Mutational analysis of a minibinder designed against a bacterial thioesterase

The target was a bacterial protein of the thioesterase superfamily, with the sequence MNDFSTKLELRIDWSEIDLFEHVNNVAISKYIQSARVNYLETIGLMQLQSETKKGPILVSTTCQFRKPLFYPGQVSIYSKVEFIKNTSFGIKHIIYNEQNEISAEAQDIIVFFDFNNNAKLIIPNEIREKIETVER

The starting design was a minibinder of 63 residues: FNVKLMAVHQLSLNILEMIFQLPDGRRVAVKRDLKTGEFFDAPGVSDEDLQDIKRFVKSLIED

Folding the sequences together gives this model.
């Protein structure tokens, strides 16, 4: 069983296939972006940003490819927070193919940022507690 | 800092696009290579403003 906190399932679109019949890297980045936003919505950080102009910014992300994805099919994307620091936290994503094999892994670094004052901020206790609840 | 961060978008696996407002009020897009940390493709951005952007981003990343 995966110990990841959120799961997102997406259908592979044929428009995402390159000439070699593999899902292209642009599509994989969109899958990762969808999973990132899904996690951030789950912990209420997207709503906080819309209400207060304080919210997440992506400052780093890396991706490691393991196996190609093929059309037709689905992907399953699991996400969890790996660490929480004072002003930042890390999200790990794993993309699985339909055979439950790892296709790609990604690691994000998200900074909590005040768009009004143009500065990073300490993550509010409310958001920290929501992450801890989601992660148990 | 004289530059203001407005948004960050991931354009591809290795490229972040960062939107800044410059001191003159213009909004500009710069691209950052996530593998090297280098900025590239900064149309309409002077060398001075790009250095300000680089310092700002360094401050976000460093603790």
């Amino acid at each position: 069983m995966n110990d990841f906190s959120t799961k997102l399932e997406l259908r592979i679109d044929w428009s995402e296939i390159d000439l070699f019949e593999h899902v292209n890297n642009v599509a994989i980045s969109k899958y990762i972006q969808s999973a990132r936003v899904n996690y951030l919505e789950t912990i209420g950080l997207m709503q906080l940003q819309s209400e207060t102009k304080k919210g997440p910014i992506l400052v780093s992300t890396t991706c490691q490819f393991r196996k190609p994805l093929f059309y037709p099919g689905q992907v399953s994307i699991y996400s969890k927070v790996e660490f929480i620091k004072n002003t930042s936290f890390g999200i790990k994503h794993i993309i699985y193919n339909e055979q439950n094999e790892i296709s790609a892994e990604a690691q994000d670094i998200i900074v909590f940022f005040d768009f009004n004052n143009n500065a990073k901020l300490i993550i509010p206790n409310e958001i920290r507690e929501k992450i801890e609840t989601v992660e148990r | 800092f004289n530059v203001k961060l407005m948004a960050v978008h991931q354009l591809s696996l290795n490229i972040l696009e960062m939107i800044f407002q410059l001191p003159d009020g213009r909004r500009v897009a710069v691209k950052r290579d996530l593998k090297t940390g280098e900025f590239f493709d900064a149309p309409g951005v002077s060398d001075e403003d790009l250095q300000d952007i680089k310092r700002f981003v360094k401050s976000l990343i460093e603790d």

The site combined a helical surface of the target, running from N25 to R36, with neighbouring strands that presented I57, L58, V59, C63, F65 and F113, and a stretch containing F115, N118 and K120. The binder met it with two strands, their adjoining loops and a helix. All structures and binding changes described here are computational predictions, not experimental observations. Each round was compared with the parent, the best design up to that point.

Round 1 made L13F in a binder loop, where the leucine lay against target N25, S29, C63 and F65. The mutation was predicted to weaken binding. The phenylalanine kept S29 and C63 but exchanged N25 and F65 for I32 and T62, while binder L16 and L60 lost target V59 and I57, respectively. Accommodating the ring may have disturbed packing farther along the interface.

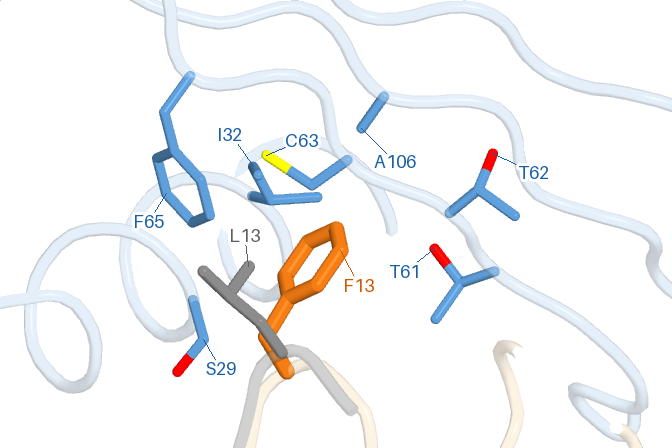
L13F, with the old side chain in gray, the new one in orange and target residues, including S29, I32, C63 and F65, in blue. In every panel, a dashed line is a polar contact in that particular model; the text follows the consensus of the predictions, so the two can differ.

Round 2 introduced Q10F in the binder's first strand, replacing a glutamine that hydrogen-bonded to target R36 and rested on L58. Predicted affinity fell. The ring retained L58 but could not replace the hydrogen bond. Although a few contacts appeared elsewhere, binder L13 lost target N25, C63 and F65, suggesting that the adjacent loop had been displaced.

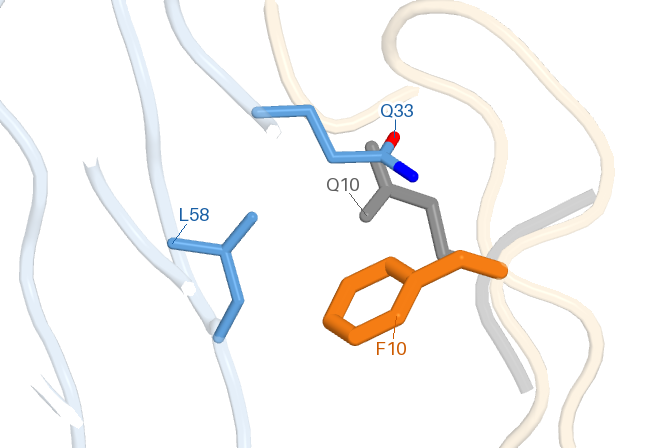
Q10F near target Q33 and L58, with the old binder laid onto the new pose.

In round 3, L13Y again replaced the leucine that touched target N25, S29, C63 and F65. This was predicted to be neutral, and the parent was retained. The tyrosine packed against only N25 and F65. An aromatic ring could evidently be tolerated here, though the contacts did not clearly explain why tyrosine fared better than phenylalanine.

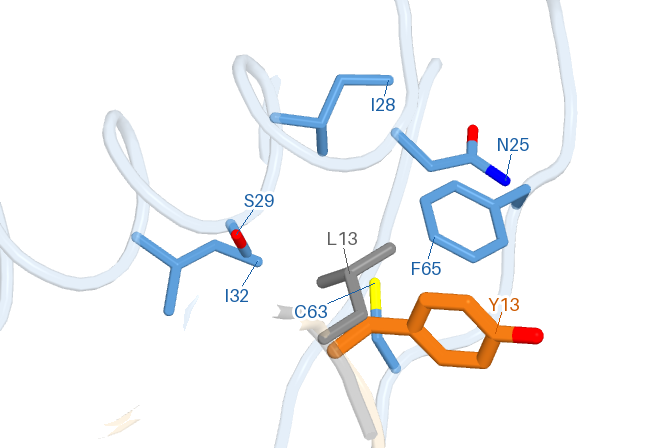
L13Y among target N25, S29, C63 and F65.

Round 4 tested Q10I at the glutamine that engaged target R36 and L58. It was expected to reduce affinity. Isoleucine packed on Q33 and L58, but the R36 hydrogen bond disappeared, as did the contacts of binder L16 with target V59 and binder L60 with target I57. As with phenylalanine, nonpolar packing seemed a poor substitute for an amide able to accept a hydrogen bond from arginine.

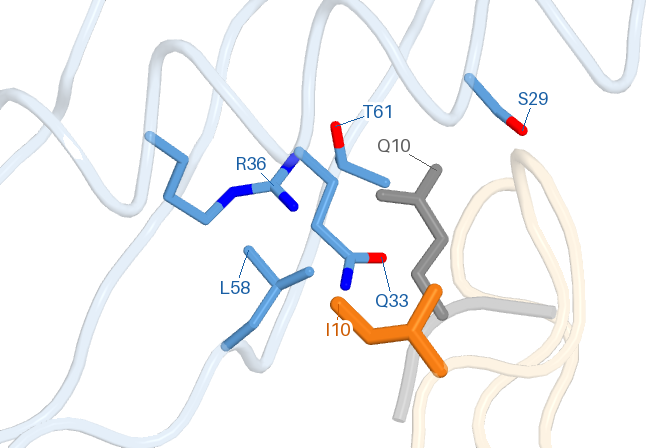
Q10I beside target Q33, R36 and L58.

Round 5 combined L34V, F56L and L60P. Binder L34 grazed target V59, S60 and T61 from a loop, while in the helix F56 lay against target F113 and N118, and L60 against I57, V59 and F113. Predicted affinity fell sharply, and the complex could not be modelled with confidence. Proline tends to disrupt helices and F56L removed an aromatic ring, but no single mutation could be blamed.

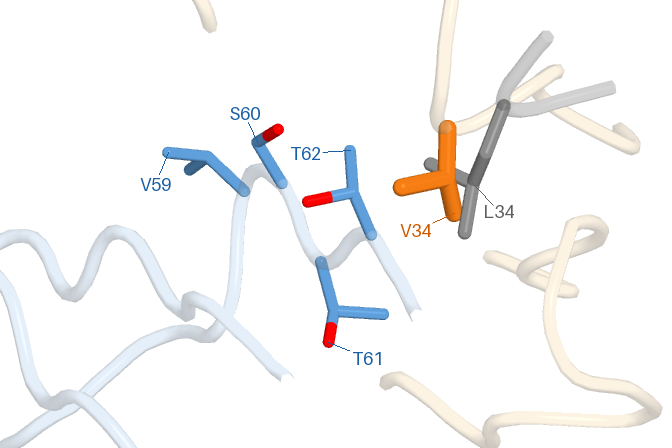
L34V near target V59, S60, T61 and T62.

Round 6 changed only the helical leucine that covered target I57, V59 and F113, through L60Y. The mutation was predicted to be strongly deleterious. Tyrosine kept V59 but reached toward V111 and K120 in place of I57 and F113, and binder L16 also lost V59. The longer, more rigid side chain probably could not occupy the hydrophobic patch as leucine had.

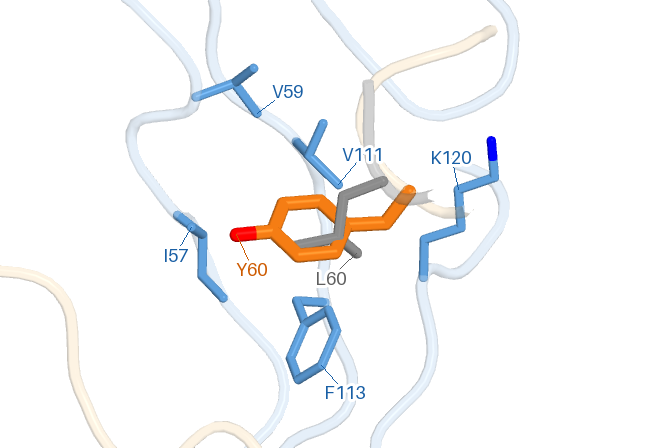
L60Y with target I57, V59, V111, F113 and K120.

In round 7, L5F altered a first-strand residue that packed on target I57 and F113 and made a backbone hydrogen bond to N118. Predicted affinity was essentially unchanged. Phenylalanine preserved all of these and added F115, and binder D63 gained a hydrogen bond to target T87. There appeared to be room for a larger hydrophobic group, but no advantage in it, and the parent stood.

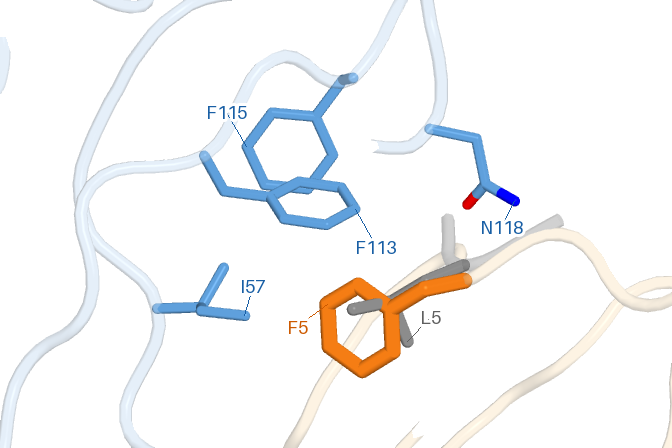
L5F with target I57, F113, F115 and N118.

Round 8 tried L5I at the same leucine, next to target I57, F113 and N118. This too was predicted to be neutral and was not kept. Isoleucine reproduced the original contacts, while binder L13 picked up target I28 and binder D63 bonded to target T87. Hydrophobic character seemed to matter more at position 5 than exact shape.

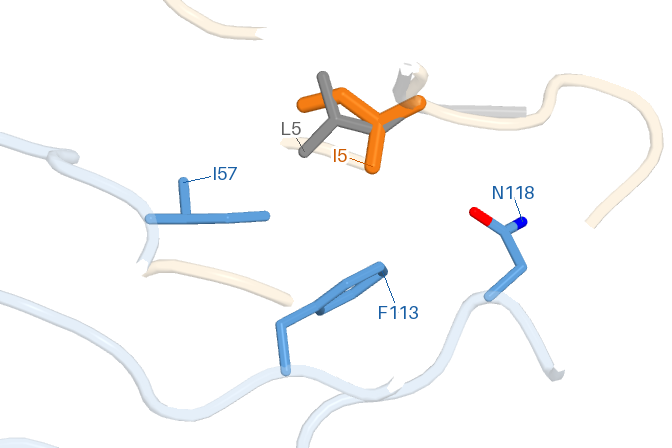
L5I with target I57, F113 and N118.

Round 9 brought together F1M, L5D and Q10N. Binder F1 only brushed target N118, L5 contacted I57, F113 and N118, and Q10 contacted R36 and L58. The set was predicted to impair binding severely, and no reliable binding arrangement emerged. Aspartate would put a charge against a hydrophobic surface, and asparagine might be too short to reach R36, though these effects were not separated.

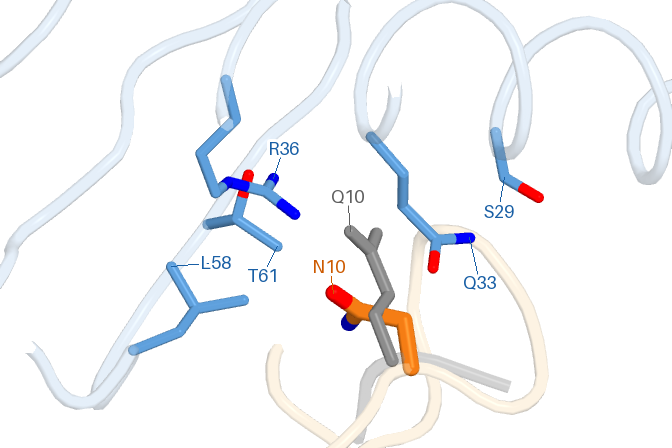
Q10N near target Q33, R36 and L58, with the variant laid onto the earlier design's pose.

Round 10 comprised M6I, L13F and L34R. Binder M6 had marginal contact with target F115, as did L34 with V59 to T61, whereas L13 packed on N25, S29, C63 and F65. Together they were expected to reduce affinity. R34 hydrogen-bonded to target S60 and touched T62, F13 exchanged S29 for I28, and binder D63 bonded to T87 and S88, but binder Q10 lost L58. L13F may have contributed, having been unfavorable alone.

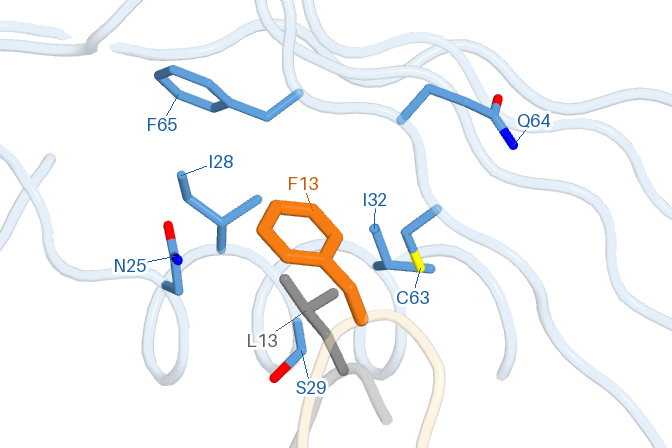
L13F among target N25, I28, S29, C63 and F65.

In round 11, K4L replaced a first-strand lysine that lay against target N118. The change was predicted to weaken binding. Leucine still touched N118, so the contacts offered no explanation. A hydrophobic side chain may have been ill suited to this polar neighbour.

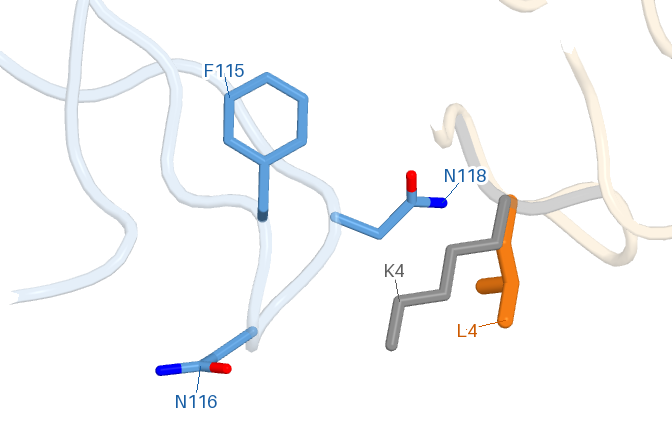
K4L near target F115, N116 and N118.

Round 12 introduced L60R at the leucine covering target I57, V59 and F113. A large fall in predicted affinity followed. Arginine left all three and hydrogen-bonded to the backbone of N118. Binder I61 and D63 found new contacts, but binder V3 lost its backbone bond to N118, and S59 and E62 lost theirs to K120. Like tyrosine, arginine was probably too long and polar for this patch.

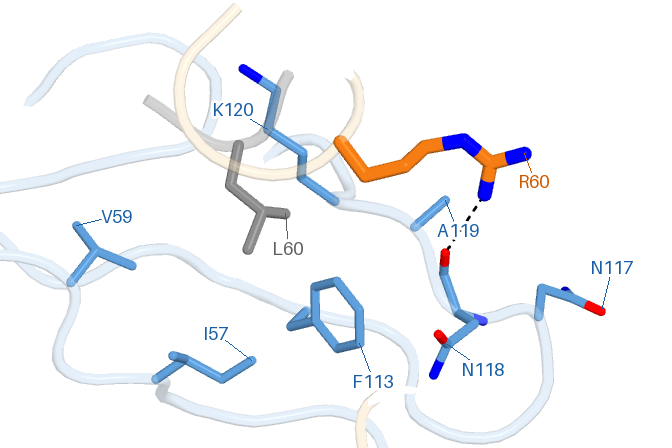
L60R with target I57, V59, F113, N118 and K120.

Round 13 made I61L at the next helical position, where isoleucine had only slight contact with target V59. The mutation was predicted to improve binding, and the variant became the parent. Leucine packed properly against V59, and binder D63 gained contact with target N86 and hydrogen bonds to the backbone of N86 and T87. Leucine branches farther from the backbone and favors helices more than isoleucine does, which may have helped seat the binder's C-terminal end.

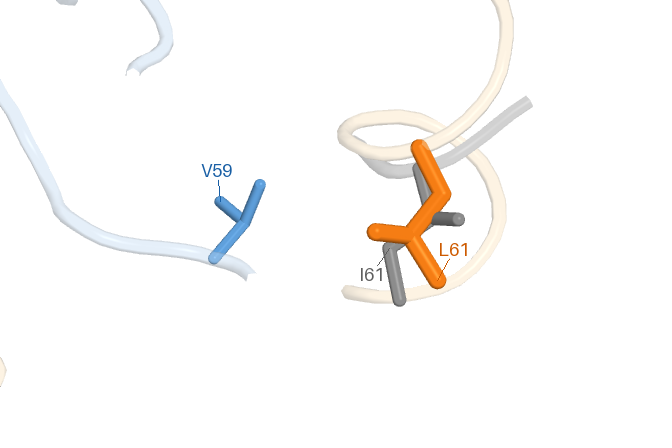
I61L beside target V59.

Round 14 applied V3E, K4A and M6N. Binder V3 made a backbone hydrogen bond to target N118, K4 packed on the same residue, and M6 grazed F115. The combination was predicted to be strongly deleterious. E3 kept the bond and N6 stayed near F115, while A4 largely withdrew from N118. This modest change hardly explained so large an effect, although the new residues, all weaker strand formers, might have loosened the segment.

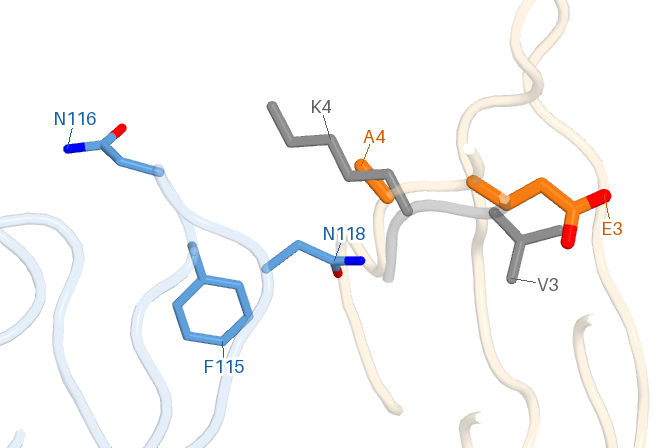
K4A and V3E near target F115, N116 and N118.

Round 15 combined M18F in the second strand with K58A and S59D in the helix. Neither M18 nor K58 touched the target consistently, and S59 made a backbone hydrogen bond to target K120. Predicted affinity rose, and all three mutations passed into the new parent. D59 kept the bond, F18 and A58 still made no stable contact, binder L34 settled on target T61, and binder R32 lost a bond to the backbone of target V59. A more negative helix may have suited K120, or the binder's own packing may have improved, but the credit could not be divided.

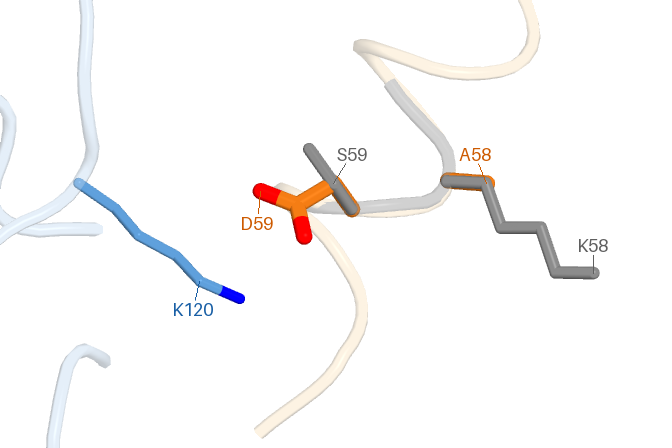
S59D and K58A with target K120.

In round 16, K4T replaced the lysine resting on target N118. It was predicted to be neutral and was not retained. Threonine maintained the contact, so a positive charge appeared unnecessary. Considered alongside K4L, this suggested a preference for side chains with a polar group.

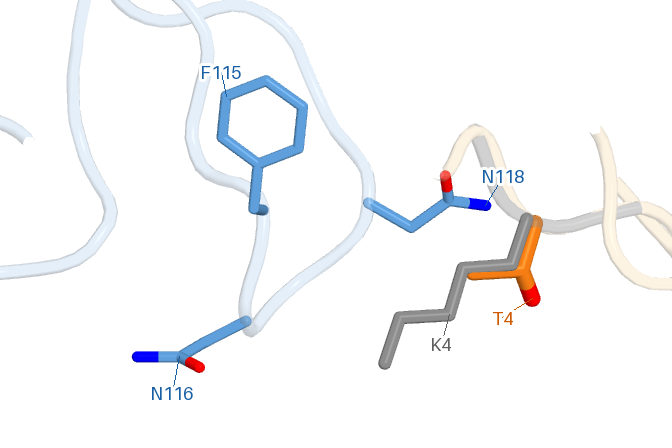
K4T near target F115, N116 and N118.

Round 17 tested S12D in the first strand, where serine made only glancing contact with target S29. Predicted affinity barely moved, leaving the parent in place. Aspartate skimmed N25, V26 and S29 without engaging them firmly, as might be expected of a peripheral position.

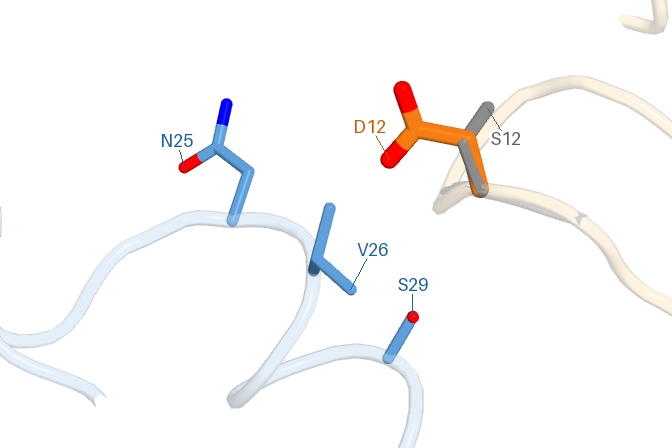
S12D near target N25, V26 and S29.

Round 18 joined L16I, L61K and D63T. Binder L16 packed on target L58 and V59, and L61 on V59, while D63 lay against K85 to T87 and hydrogen-bonded to N86, T87 and S88. These mutations were expected to reduce affinity greatly. I16 lost V59, K61 brought a charged side chain against it, and T63 merely grazed K85 and S88, although binder V8 gained target I57. Both the lost hydrogen bonds and poorer coverage of V59 could have contributed.

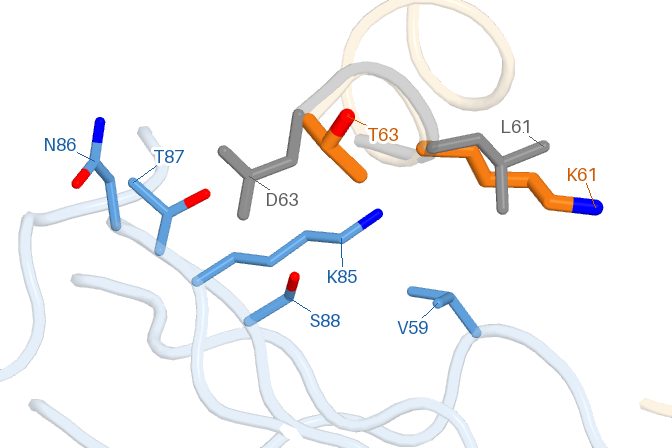
D63T and L61K with target V59 and K85 to S88.

Round 19 made M6F, Q10L and D63Y. Binder M6 brushed target F115, Q10 engaged R36 and L58, and D63 was bonded into the N86 to S88 segment. The variant was predicted to impair binding. F6 remained marginal, L10 packed on target L58 and T61, and Y63 on S88 and I109. Binder V8 and L60 gained contacts, while L34 lost T61. Added packing apparently failed to offset the hydrogen bonds lost at positions 10 and 63.

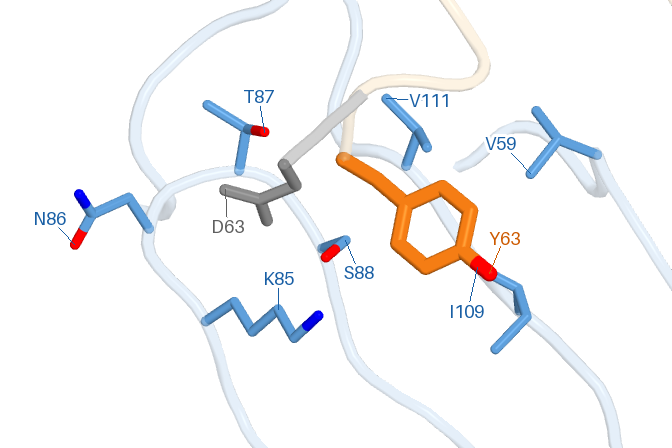
D63Y with target K85 to S88 and I109.

The best design was the parent established in round 15, carrying M18F, K58A, S59D and I61L. It had a confidently modelled interface and was predicted to bind far better than the starting design. Its sequence was FNVKLMAVHQLSLNILEFIFQLPDGRRVAVKRDLKTGEFFDAPGVSDEDLQDIKRFVADLLED

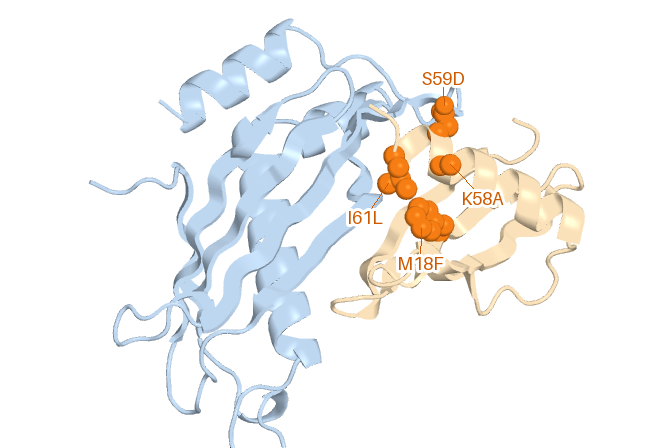
The final complex, with the target in pale blue, the binder in pale orange and side chains that differ from the start as orange spheres.

Overall, the predictions favored hydrophobic coverage of target I57, L58, V59 and F113 by binder positions 5, 16, 56, 60 and 61. Position 60 was the most demanding, with leucine far ahead of tyrosine or arginine. Leucine was preferred to isoleucine at 61, whereas position 5 accepted leucine, isoleucine or phenylalanine. At 13, facing target C63 and F65, leucine or tyrosine was favored over phenylalanine.

Around this core, the predictions favored glutamine at binder position 10 for target R36, lysine or threonine at 4, and backbone hydrogen bonds to target N118 and K120. Aspartate at 63, bonded to target N86 through S88, and the set of F18, A58 and D59 were also favored, though only on the evidence of combined mutations. The changes to avoid were nonpolar residues at 4 and 10, bulky polar residues at 60 and, less certainly, proline in the helix or charges against the hydrophobic patch.